# An antibody Fv against an XRE family transcriptional regulator

The binder covered a mostly helical surface of an XRE family transcriptional regulator from Bacteria, where charged side chains lay among small nonpolar patches and short loops. Every structure and binding effect described here was predicted by computation, and none was measured.

Target sequence: MSKPNPIPIRLKEARKRANMTQKELGIRIGMDQSSASSRMNHYEKDRHTPDVQTLQRMADELGVPLNYFFCENTESAELACLISRLSTEEKQKLIEQLNK

Starting Fv: VH: EVQLVQSGAEVKKPGESLKISCKGSGYGFTPIGMGWVRQMPGKGLEWMGIIYFGSSITRYSPSFQGQVTISADKSITTAYLQWSSLKASDTAMYYCARLNFGLVALEMHWGQGTLVTVSS VL: DIVMTQTPLSSPVTLGQPASISCRSSQSLLNRDGDNKLYWLQQRPGQPPRLLIYEASNRLSGVPDRFSGSGAGTDFTLKISRVEAEDVGVYYCMQMLGYHITFGGGTKVEIK

Folding the sequences together gives this model.
């Protein structure tokens, strides 16, 4: 049994957290005002899957790292966001600690 | 830790131009946007508008549309608030504010404020 | 514009006594997802504002539990159960239903 696609859930979660409508997010990533709402709704309803370039534009506007959209649960999503805020040096120290 | 550092206090005369800045530091990702808030002496808070760094879209409060220019330089994580011709009524404290929506709560970070005094 | 009306303008209180601040909006702040887009800020003397309560009733981490928010739709309340000296300042409600943010006029809390 395949796992559900996490992208729609993560997208809605981050969009709501950012206080954006589907239309506003669509406009901010370059969609026409006339189609932004319907196109974004199709992503949140899992009718279409955005390509990686579109996901990156959404990540930038929503303030989440790209890998957030692929997190299957809330804990992993939170970790992705927290790790993305670390400096290169802090990430390296964390990698060293986890490999012990 | 996120820090917003604003440019220093300004004393100007009516008719002069002014550009004040707000520089963000201390974070590992590009901020979503930077807003500006006016507080006239002894008065409350007024939202002026916001610029979003990713899209460069600006959104102004209606009472400030056409009165100021909000802009940004993404390469140095800095937002600007600019007047082409100051009025005495522009005398106020100006705050920048970063709105960042964390996974559990809204995060707001505020600059220290820039006092602008416009008098003849 | 969504007009935000705060009462009272000034709330002098005795240390250890409660304070209650009301905020009324000109239209409902309930969004399509069922969230009330109402926020409470504190501005201590000489300082920038800070966020205390998000979405009407949720305290941010590090905000003392003597602060509580309640209400829905157009009517909201911030309560301080036992006012301490550090609570002196001006409190603002703020709406973020859309992209045009507006603030209430502020309520000054002071020790009498």
């Amino acid at each position: 049994m395949s796992k559900p696609n996490p992208i729609p859930i993560r997208l809605k979660e981050a969009r709501k957290r950012a206080n954006m409508t589907q239309k506003e997010l669509g406009i901010r990533i370059g969609m026409d005002q006339s189609s932004a709402s319907s196109r974004m709704n199709h992503y949140e309803k899992d009718r279409h899957t955005p390509d990686v370039q579109t996901l990156q534009r959404m990540a930038d506007e929503l303030g989440v790292p790209l890998n957030y959209f692929f997190c299957e649960n809330t804990e992993s999503a939170e970790l992705a966001c927290l790790i993305s805020r670390l400096s290169t040096e802090e990430k390296q120290k964390l990698i060293e600690q986890l490999n012990k | 830790e996120v820090q917003l550092v604003q440019s220093g206090a300004e004393v100007k005369k009516p008719g002069e131009s002014l550009k004040i800045s707000c520089k963000g530091s201390g974070y590992g990702f590009t901020p979503i946007g930077m807003g500006w808030v006016r507080q006239m002496p002894g008065k409350g808070l007024e939202w002026m508008g916001i610029i979003y760094f990713g899209s460069s879209i600006t959104r102004y409060s209606p009472s400030f549309q056409g009165q100021v220019t909000i802009s940004a330089d993404k390469s140095i994580t800095t937002a600007y608030l600019q007047w082409s011709s100051l009025k005495a009524s522009d005398t106020a404290m100006y705050y920048c504010a970063r709105l960042n929506f964390g996974l559990v709560a809204l995060e707001m970070h505020w600059g220290q404020g820039t006092l602008v005094t416009v008098s003849s | 514009d969504i007009v935000m009306t705060q009462t009272p303008l000034s709330s002098p209180v005795t240390l250890g006594q409660p304070a209650s601040i009301s905020c009324r909006s000109s239209q409902s702040l309930l969004n399509r997802d069922g969230d009330n887009k109402l926020y409470w800020l504190q501005q201590r003397p000489g300082q920038p504002p800070r966020l205390l309560i998000y979405e009407a009733s949720n305290r941010l981490s590090g905000v003392p539990d003597r602060f509580s928010g309640s209400g829905a739709g157009t009517d909201f309340t911030l309560k301080i159960s036992r006012v301490e000296a550090e609570d002196v300042g001006v409190y603002y409600c703020m709406q973020m239903l859309g992209y045009h943010i507006t603030f209430g006029g502020g309520t000054k809390v002071e020790i009498k």

H: and L: mark the binder's heavy and light chains, and unprefixed residues belong to the target. Numbering is sequential along each chain and follows no antibody scheme. Each variant was made from the current lead, initially the starting Fv.

## The light-chain edge and the outer heavy loops

Relative to the starting Fv, L:R32E + L:Y99S + L:I101W strengthened the predicted association. The arginine at L:32 had only grazed T21, whereas glutamate packed against it, formed a salt bridge with R15 and hydrogen-bonded to the Q22 backbone. L:S99 gave up the tyrosine's contacts with M20, T21 and E24, while L:W101 just reached N19. An acid plausibly suited the neighbourhood of R15, but the pose also shifted and no swap was isolated. All three were carried forward.

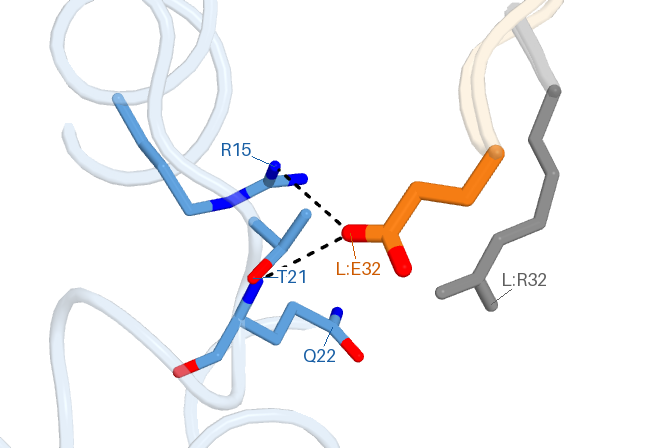
L:R32E beside R15, T21 and Q22, with the old side chain gray, the new one orange and target residues blue. Each close-up shows one of several predicted models, with close polar atoms joined by dashes; some don't hold up in repeat predictions, and the text doesn't count them.

The H:F29Y + H:I32N variant was predicted to bind worse and was dropped. Tyrosine gained packing on R85, but asparagine lost the isoleucine's contact with A18. A polar amide was probably a poor partner for that methyl group.

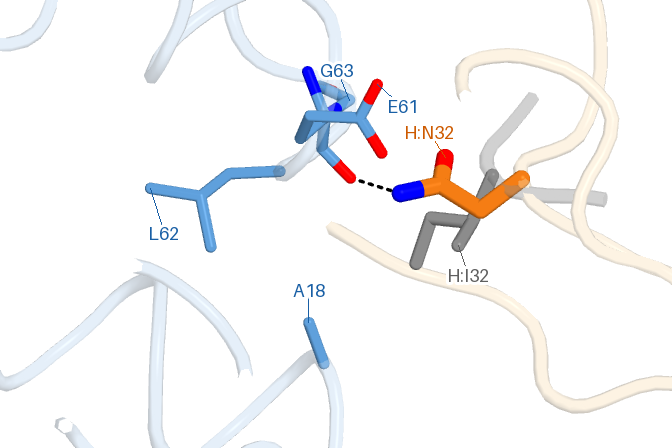
H:I32N with A18, E61, L62 and G63.

Once H:G54R + L:E32T was introduced, the modelled interaction weakened greatly, and no reliable pose emerged. Threonine lacked the charge that had paired with R15, and arginine may have been too bulky where glycine had skimmed D60 and E61. Both explanations remained conjecture.

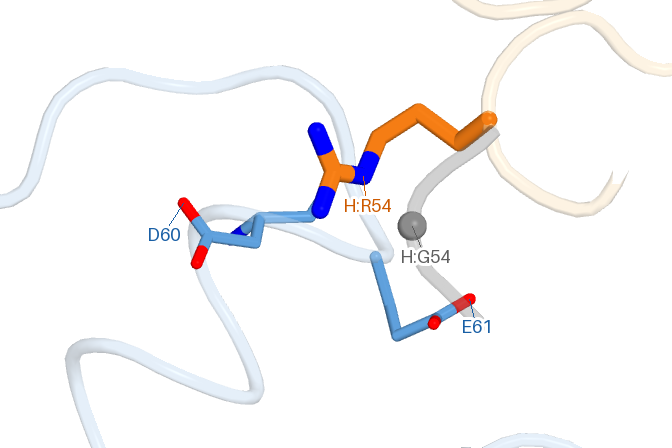
H:G54R with D60 and E61.

## Along CDR-H3

Engineered into the current lead, H:N100E tightened predicted binding and was kept. Neither residue held a steady target contact. Elsewhere, L:K37 replaced L:M96 in packing on N19, and H:R59 no longer sat close to the like-charged R28. The benefit therefore seemed indirect.

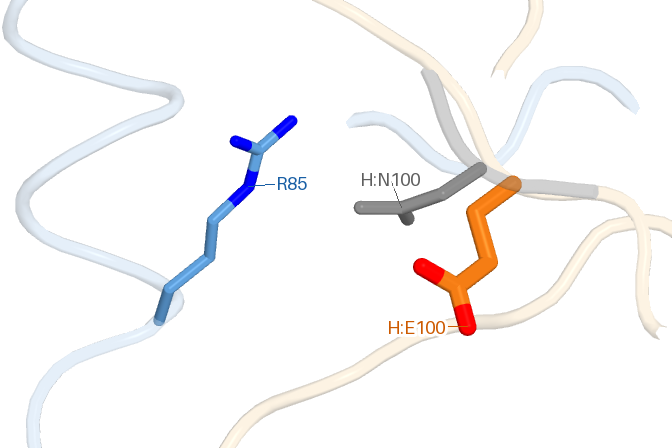
H:N100E with R85.

The H:V104L + H:A105G + L:E32R variant was classed as strongly affinity-reducing in the prediction. Restoring arginine at L:32 removed the R15 salt bridge and T21 packing. The heavy-chain swaps ended faint contacts with R17, and H:F101 moved from A14 and V64 toward A18 and N19. Charge reversal and a more flexible loop could both have contributed.

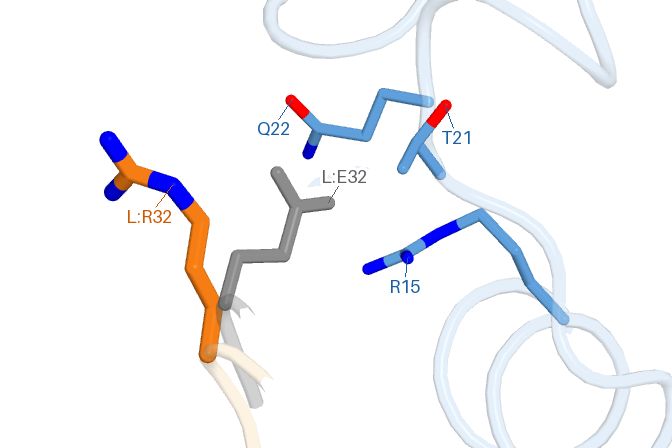
L:E32R with R15, T21 and Q22.

Compared with the current lead, H:L106N greatly weakened the computed association. Leucine had packed on A18 while its backbone hydrogen-bonded to that of R17. Asparagine did neither, and H:F101 lost A14, V64 and C81. Because a side-chain swap cost a backbone bond and a neighbour's packing, the leucine probably helped seat the whole loop.

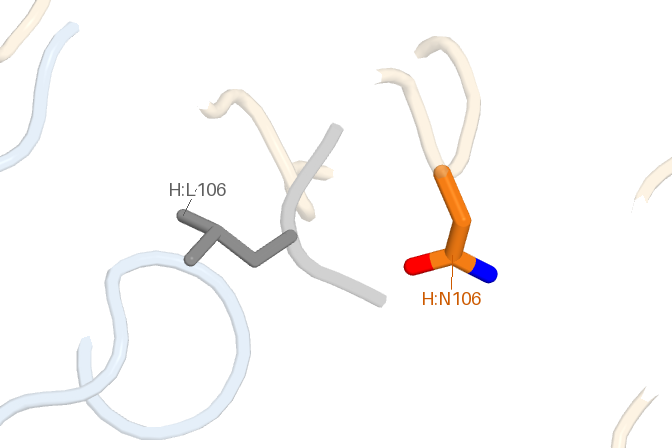
H:L106N, with the old binder laid onto the new pose.

## The CDR-H1 and CDR-H2 rim

The H:T30R + H:I32V + L:E32R variant was dropped, with far worse predicted binding. H:R30 traded packing on G63 for a salt bridge with D60. The shorter H:V32 lost the packing on A18 and L62, and L:R32 again abandoned R15 and T21. The new salt bridge apparently could not offset those losses.

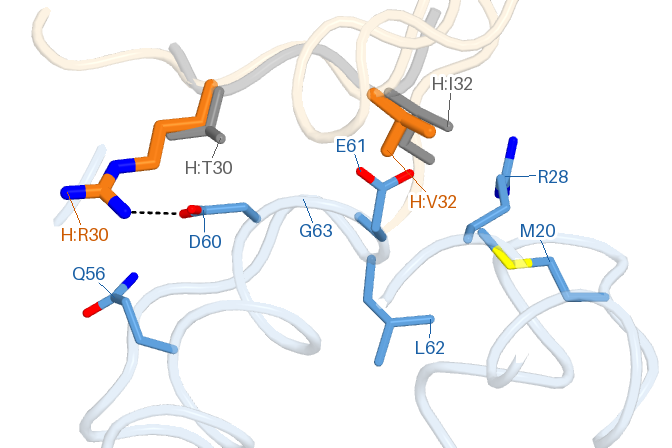
H:I32V and H:T30R near M20, D60, E61, L62 and G63.

With H:G28R + H:F29T + H:S55D in place, the predicted interaction weakened sharply. Serine had packed on R28 and hydrogen-bonded to E61, whereas aspartate set a negative charge beside that acid. H:R28 likewise packed against a like charge, R85, which H:T29 no longer brushed. Repulsion at both sites was a plausible cause.

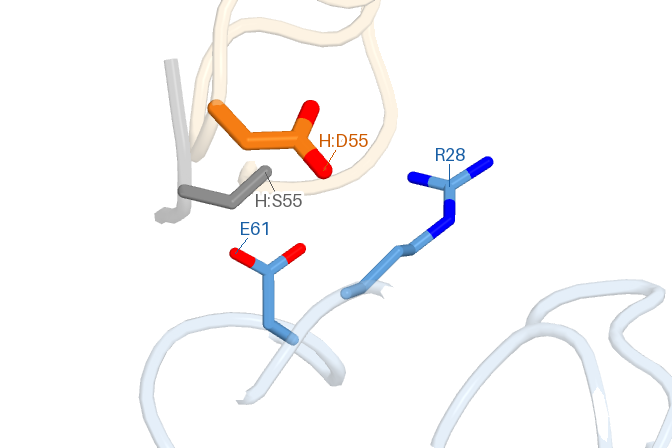
H:S55D with R28 and E61.

## The central patch and its charged borders

Built into the current lead, H:V104D + H:M108F tightened modelled binding, and both swaps were carried forward. Aspartate, like valine, only grazed R17, and neither residue at H:108 made steady contact. Elsewhere, H:E107 regained a salt bridge with R85, and L:M96 took back the packing on N19 from L:K37. The swapped residues' own contacts did not explain the gain, which may have reflected loop positioning.

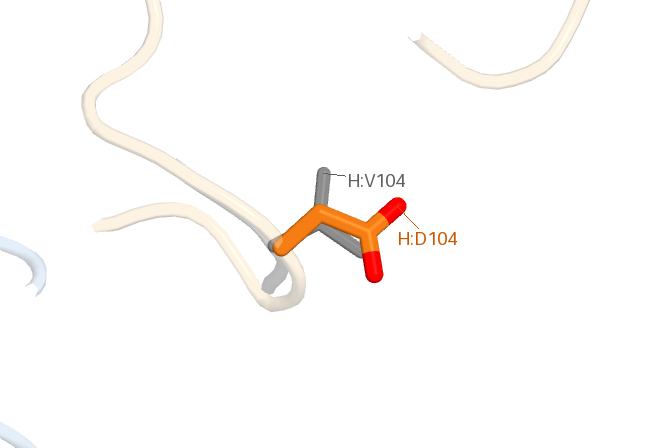
A close-up of H:V104D.

The prediction classed H:S55P + H:F101N + H:D104E as affinity-reducing. Phenylalanine had packed across A14, R17, G63, V64, Y68 and C81. Asparagine retained packing only on R17 and V64, although it hydrogen-bonded to R17 and the backbones of A14 and L62. Proline, lacking serine's hydroxyl and backbone NH, lost the bonds to E61, while H:E104 stayed peripheral. The new polar bonds seemingly did not repay these losses.

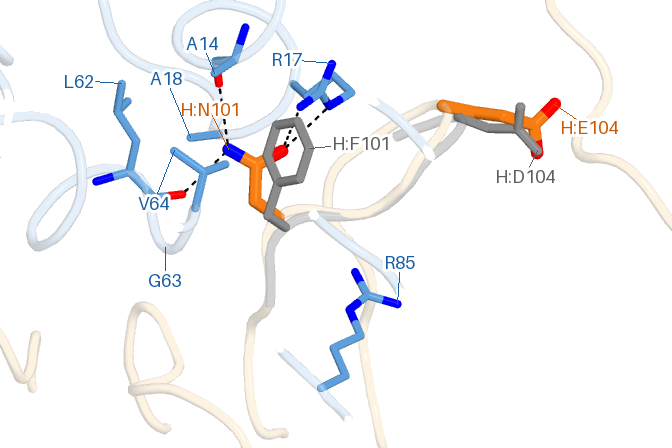
H:F101N and H:D104E near A14, R17, L62, V64 and R85.

Relative to the current lead, H:I57K + H:R59H + H:F101D greatly weakened the predicted association, leaving the pose uncertain. The swaps put a positive charge where isoleucine had packed on R28, removed the arginine paired with E24, and replaced the central aromatic ring with an acid. Any of these could have mattered.

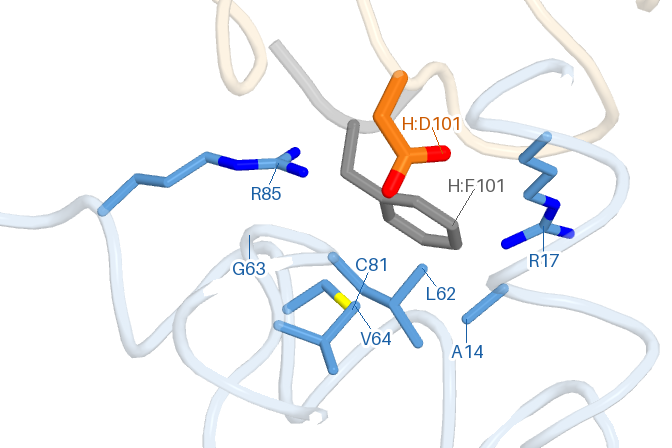
H:F101D near A14, R17, G63, V64 and C81.

The L:D35R variant was expected to bind far worse and was discarded. Aspartate had formed a salt bridge with K16, and the arginine variant could not be placed with confidence. As the only swap, it suggested that this lysine needed a complementary partner, although added bulk may also have hurt.

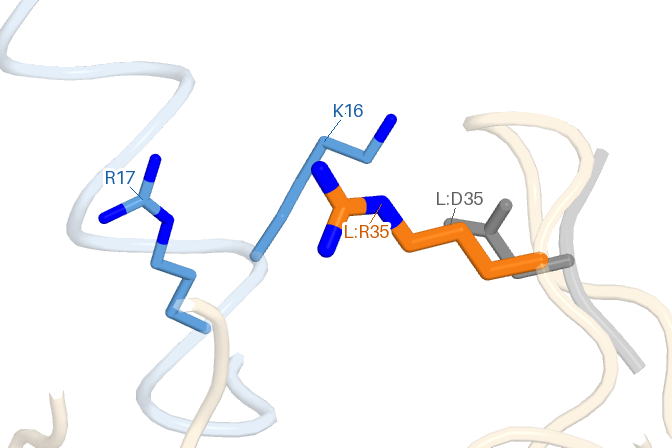
L:D35R with K16 and R17, the variant laid onto the earlier design's pose.

After H:G26Q + H:D104Y was introduced, the computed interaction persisted about unaltered, and the current lead stayed. H:26 made no steady contact either way, and tyrosine brushed R17 much as aspartate had. A negative charge at H:104 thus appeared dispensable.

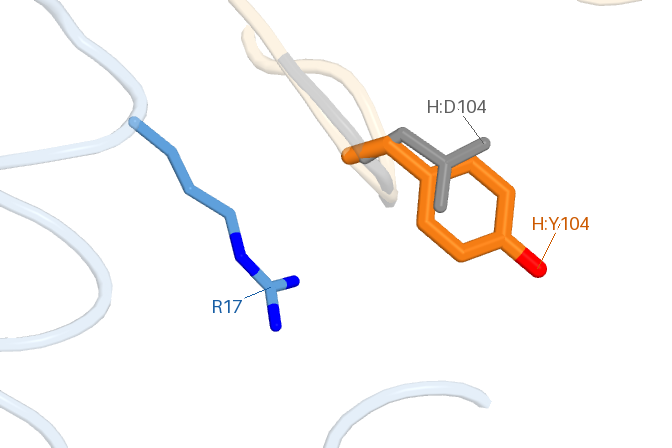
H:D104Y with R17.

Engineered into the current lead, H:F29P + H:F101V + H:A105V loosened predicted binding. Proline still packed on R85, and H:V105 remained marginal. H:V101 kept the backbone bond to R85 but packed only on R17 and A18, suggesting that valine was too small to span the patch. H:I32 also lost A18, and H:E107 its salt bridge with R85.

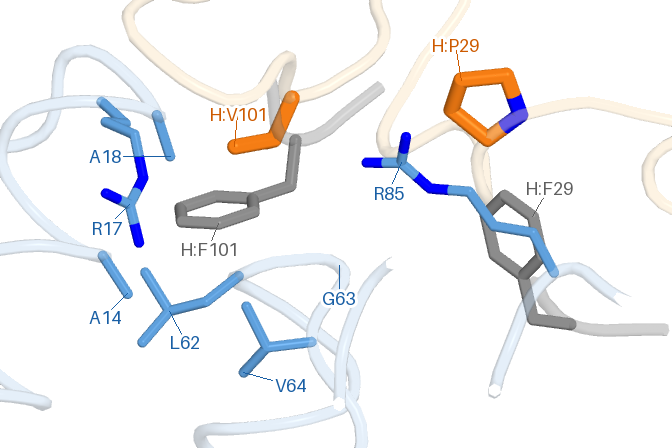
H:F101V and H:F29P near A14, R17, A18, V64 and R85.

## CDR-H2 and the tip of CDR-H3

By computation, H:G54S + H:S55N + H:R59I was strongly affinity-reducing. Isoleucine could not keep the E24 salt bridge, asparagine lost the hydrogen bonds to E61, and H:S54 merely skimmed D60 and E61, as glycine had. The pose shifted, and H:F29 and H:I32 lost their packing, so the polar contacts of CDR-H2 may have helped orient the binder.

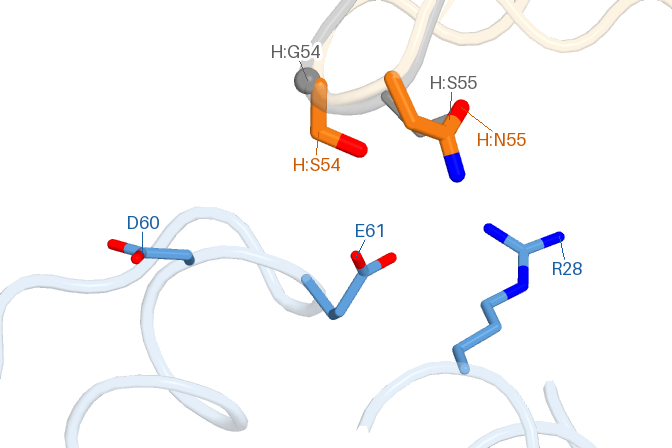
H:S55N and H:G54S with R28, D60 and E61, the old binder laid onto the new pose.

Against the current lead, H:L103D weakened the modelled association. The backbone bond to R17 survived, but leucine's packing on E78 and L82 gave way to a carboxylate near the acidic E78. The H:E107 salt bridge with R85 also disappeared. Lost packing and repulsion probably acted together.

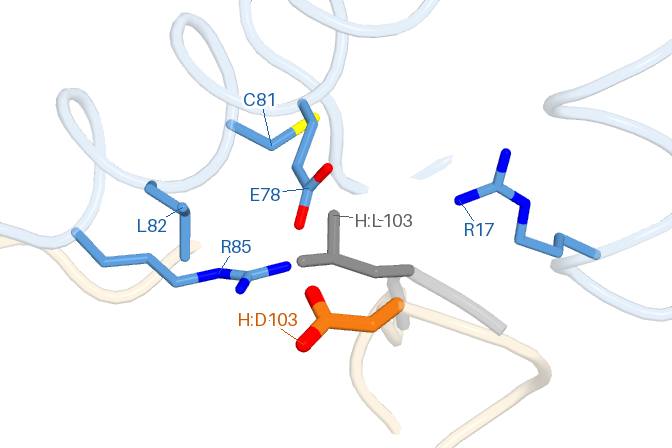
H:L103D with R17, E78, C81, L82 and R85.

The H:I57Y variant was predicted to bind worse and was set aside. Both residues packed on R28, so that contact did not explain the result. The larger ring may have disturbed its neighbours, since H:R59 came close to the like-charged R28 and H:F101 lost G63.

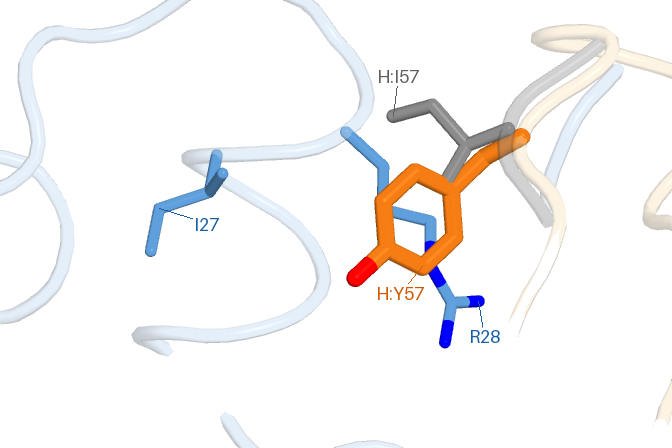
H:I57Y with I27 and R28.

## The whole interface

The best design carried H:N100E + H:V104D + H:M108F + L:R32E + L:Y99S + L:I101W. It was predicted to bind far better than the starting Fv, with moderate confidence in its interface.

Final Fv: VH: EVQLVQSGAEVKKPGESLKISCKGSGYGFTPIGMGWVRQMPGKGLEWMGIIYFGSSITRYSPSFQGQVTISADKSITTAYLQWSSLKASDTAMYYCARLEFGLDALEFHWGQGTLVTVSS VL: DIVMTQTPLSSPVTLGQPASISCRSSQSLLNEDGDNKLYWLQQRPGQPPRLLIYEASNRLSGVPDRFSGSGAGTDFTLKISRVEAEDVGVYYCMQMLGSHWTFGGGTKVEIK

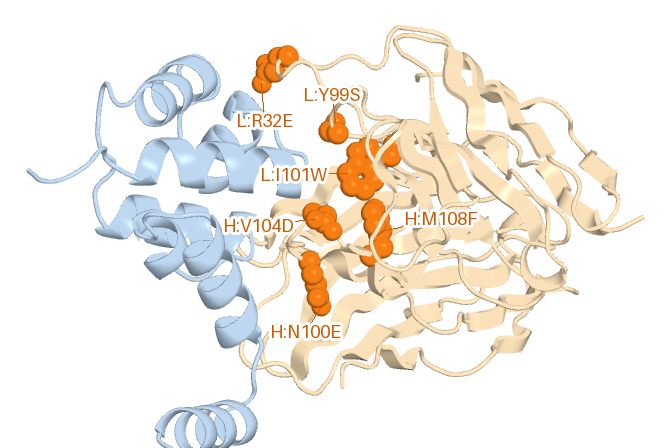
The final complex, with the target pale blue, the binder pale orange and side chains that differ from the start as orange spheres.

At the centre, the predictions favored nonpolar side chains: a broad aromatic at H:101 across the patch around A14 and V64, leucine at H:103 against E78 and L82, and leucine at H:106 against A18. They also favored isoleucine at H:32, on A18 and L62, and at H:57, on R28.

Around that centre, they favored complementary polar groups. Acids at L:32, L:33 and L:35 faced the region around R15 and K16, arginine at H:59 paired with E24, glutamate at H:107 paired with R85, and a small serine at H:55 bonded to E61. Glutamate at H:100 helped without steady contact. The evidence was clearest at H:57, H:100, H:103, H:106 and L:35, where swaps were made alone.

The predictions argued against arginine at L:32 or L:35, acids beside E61 or E78, a bulky ring at H:57, and smaller or polar replacements for the nonpolar anchors of CDR-H3.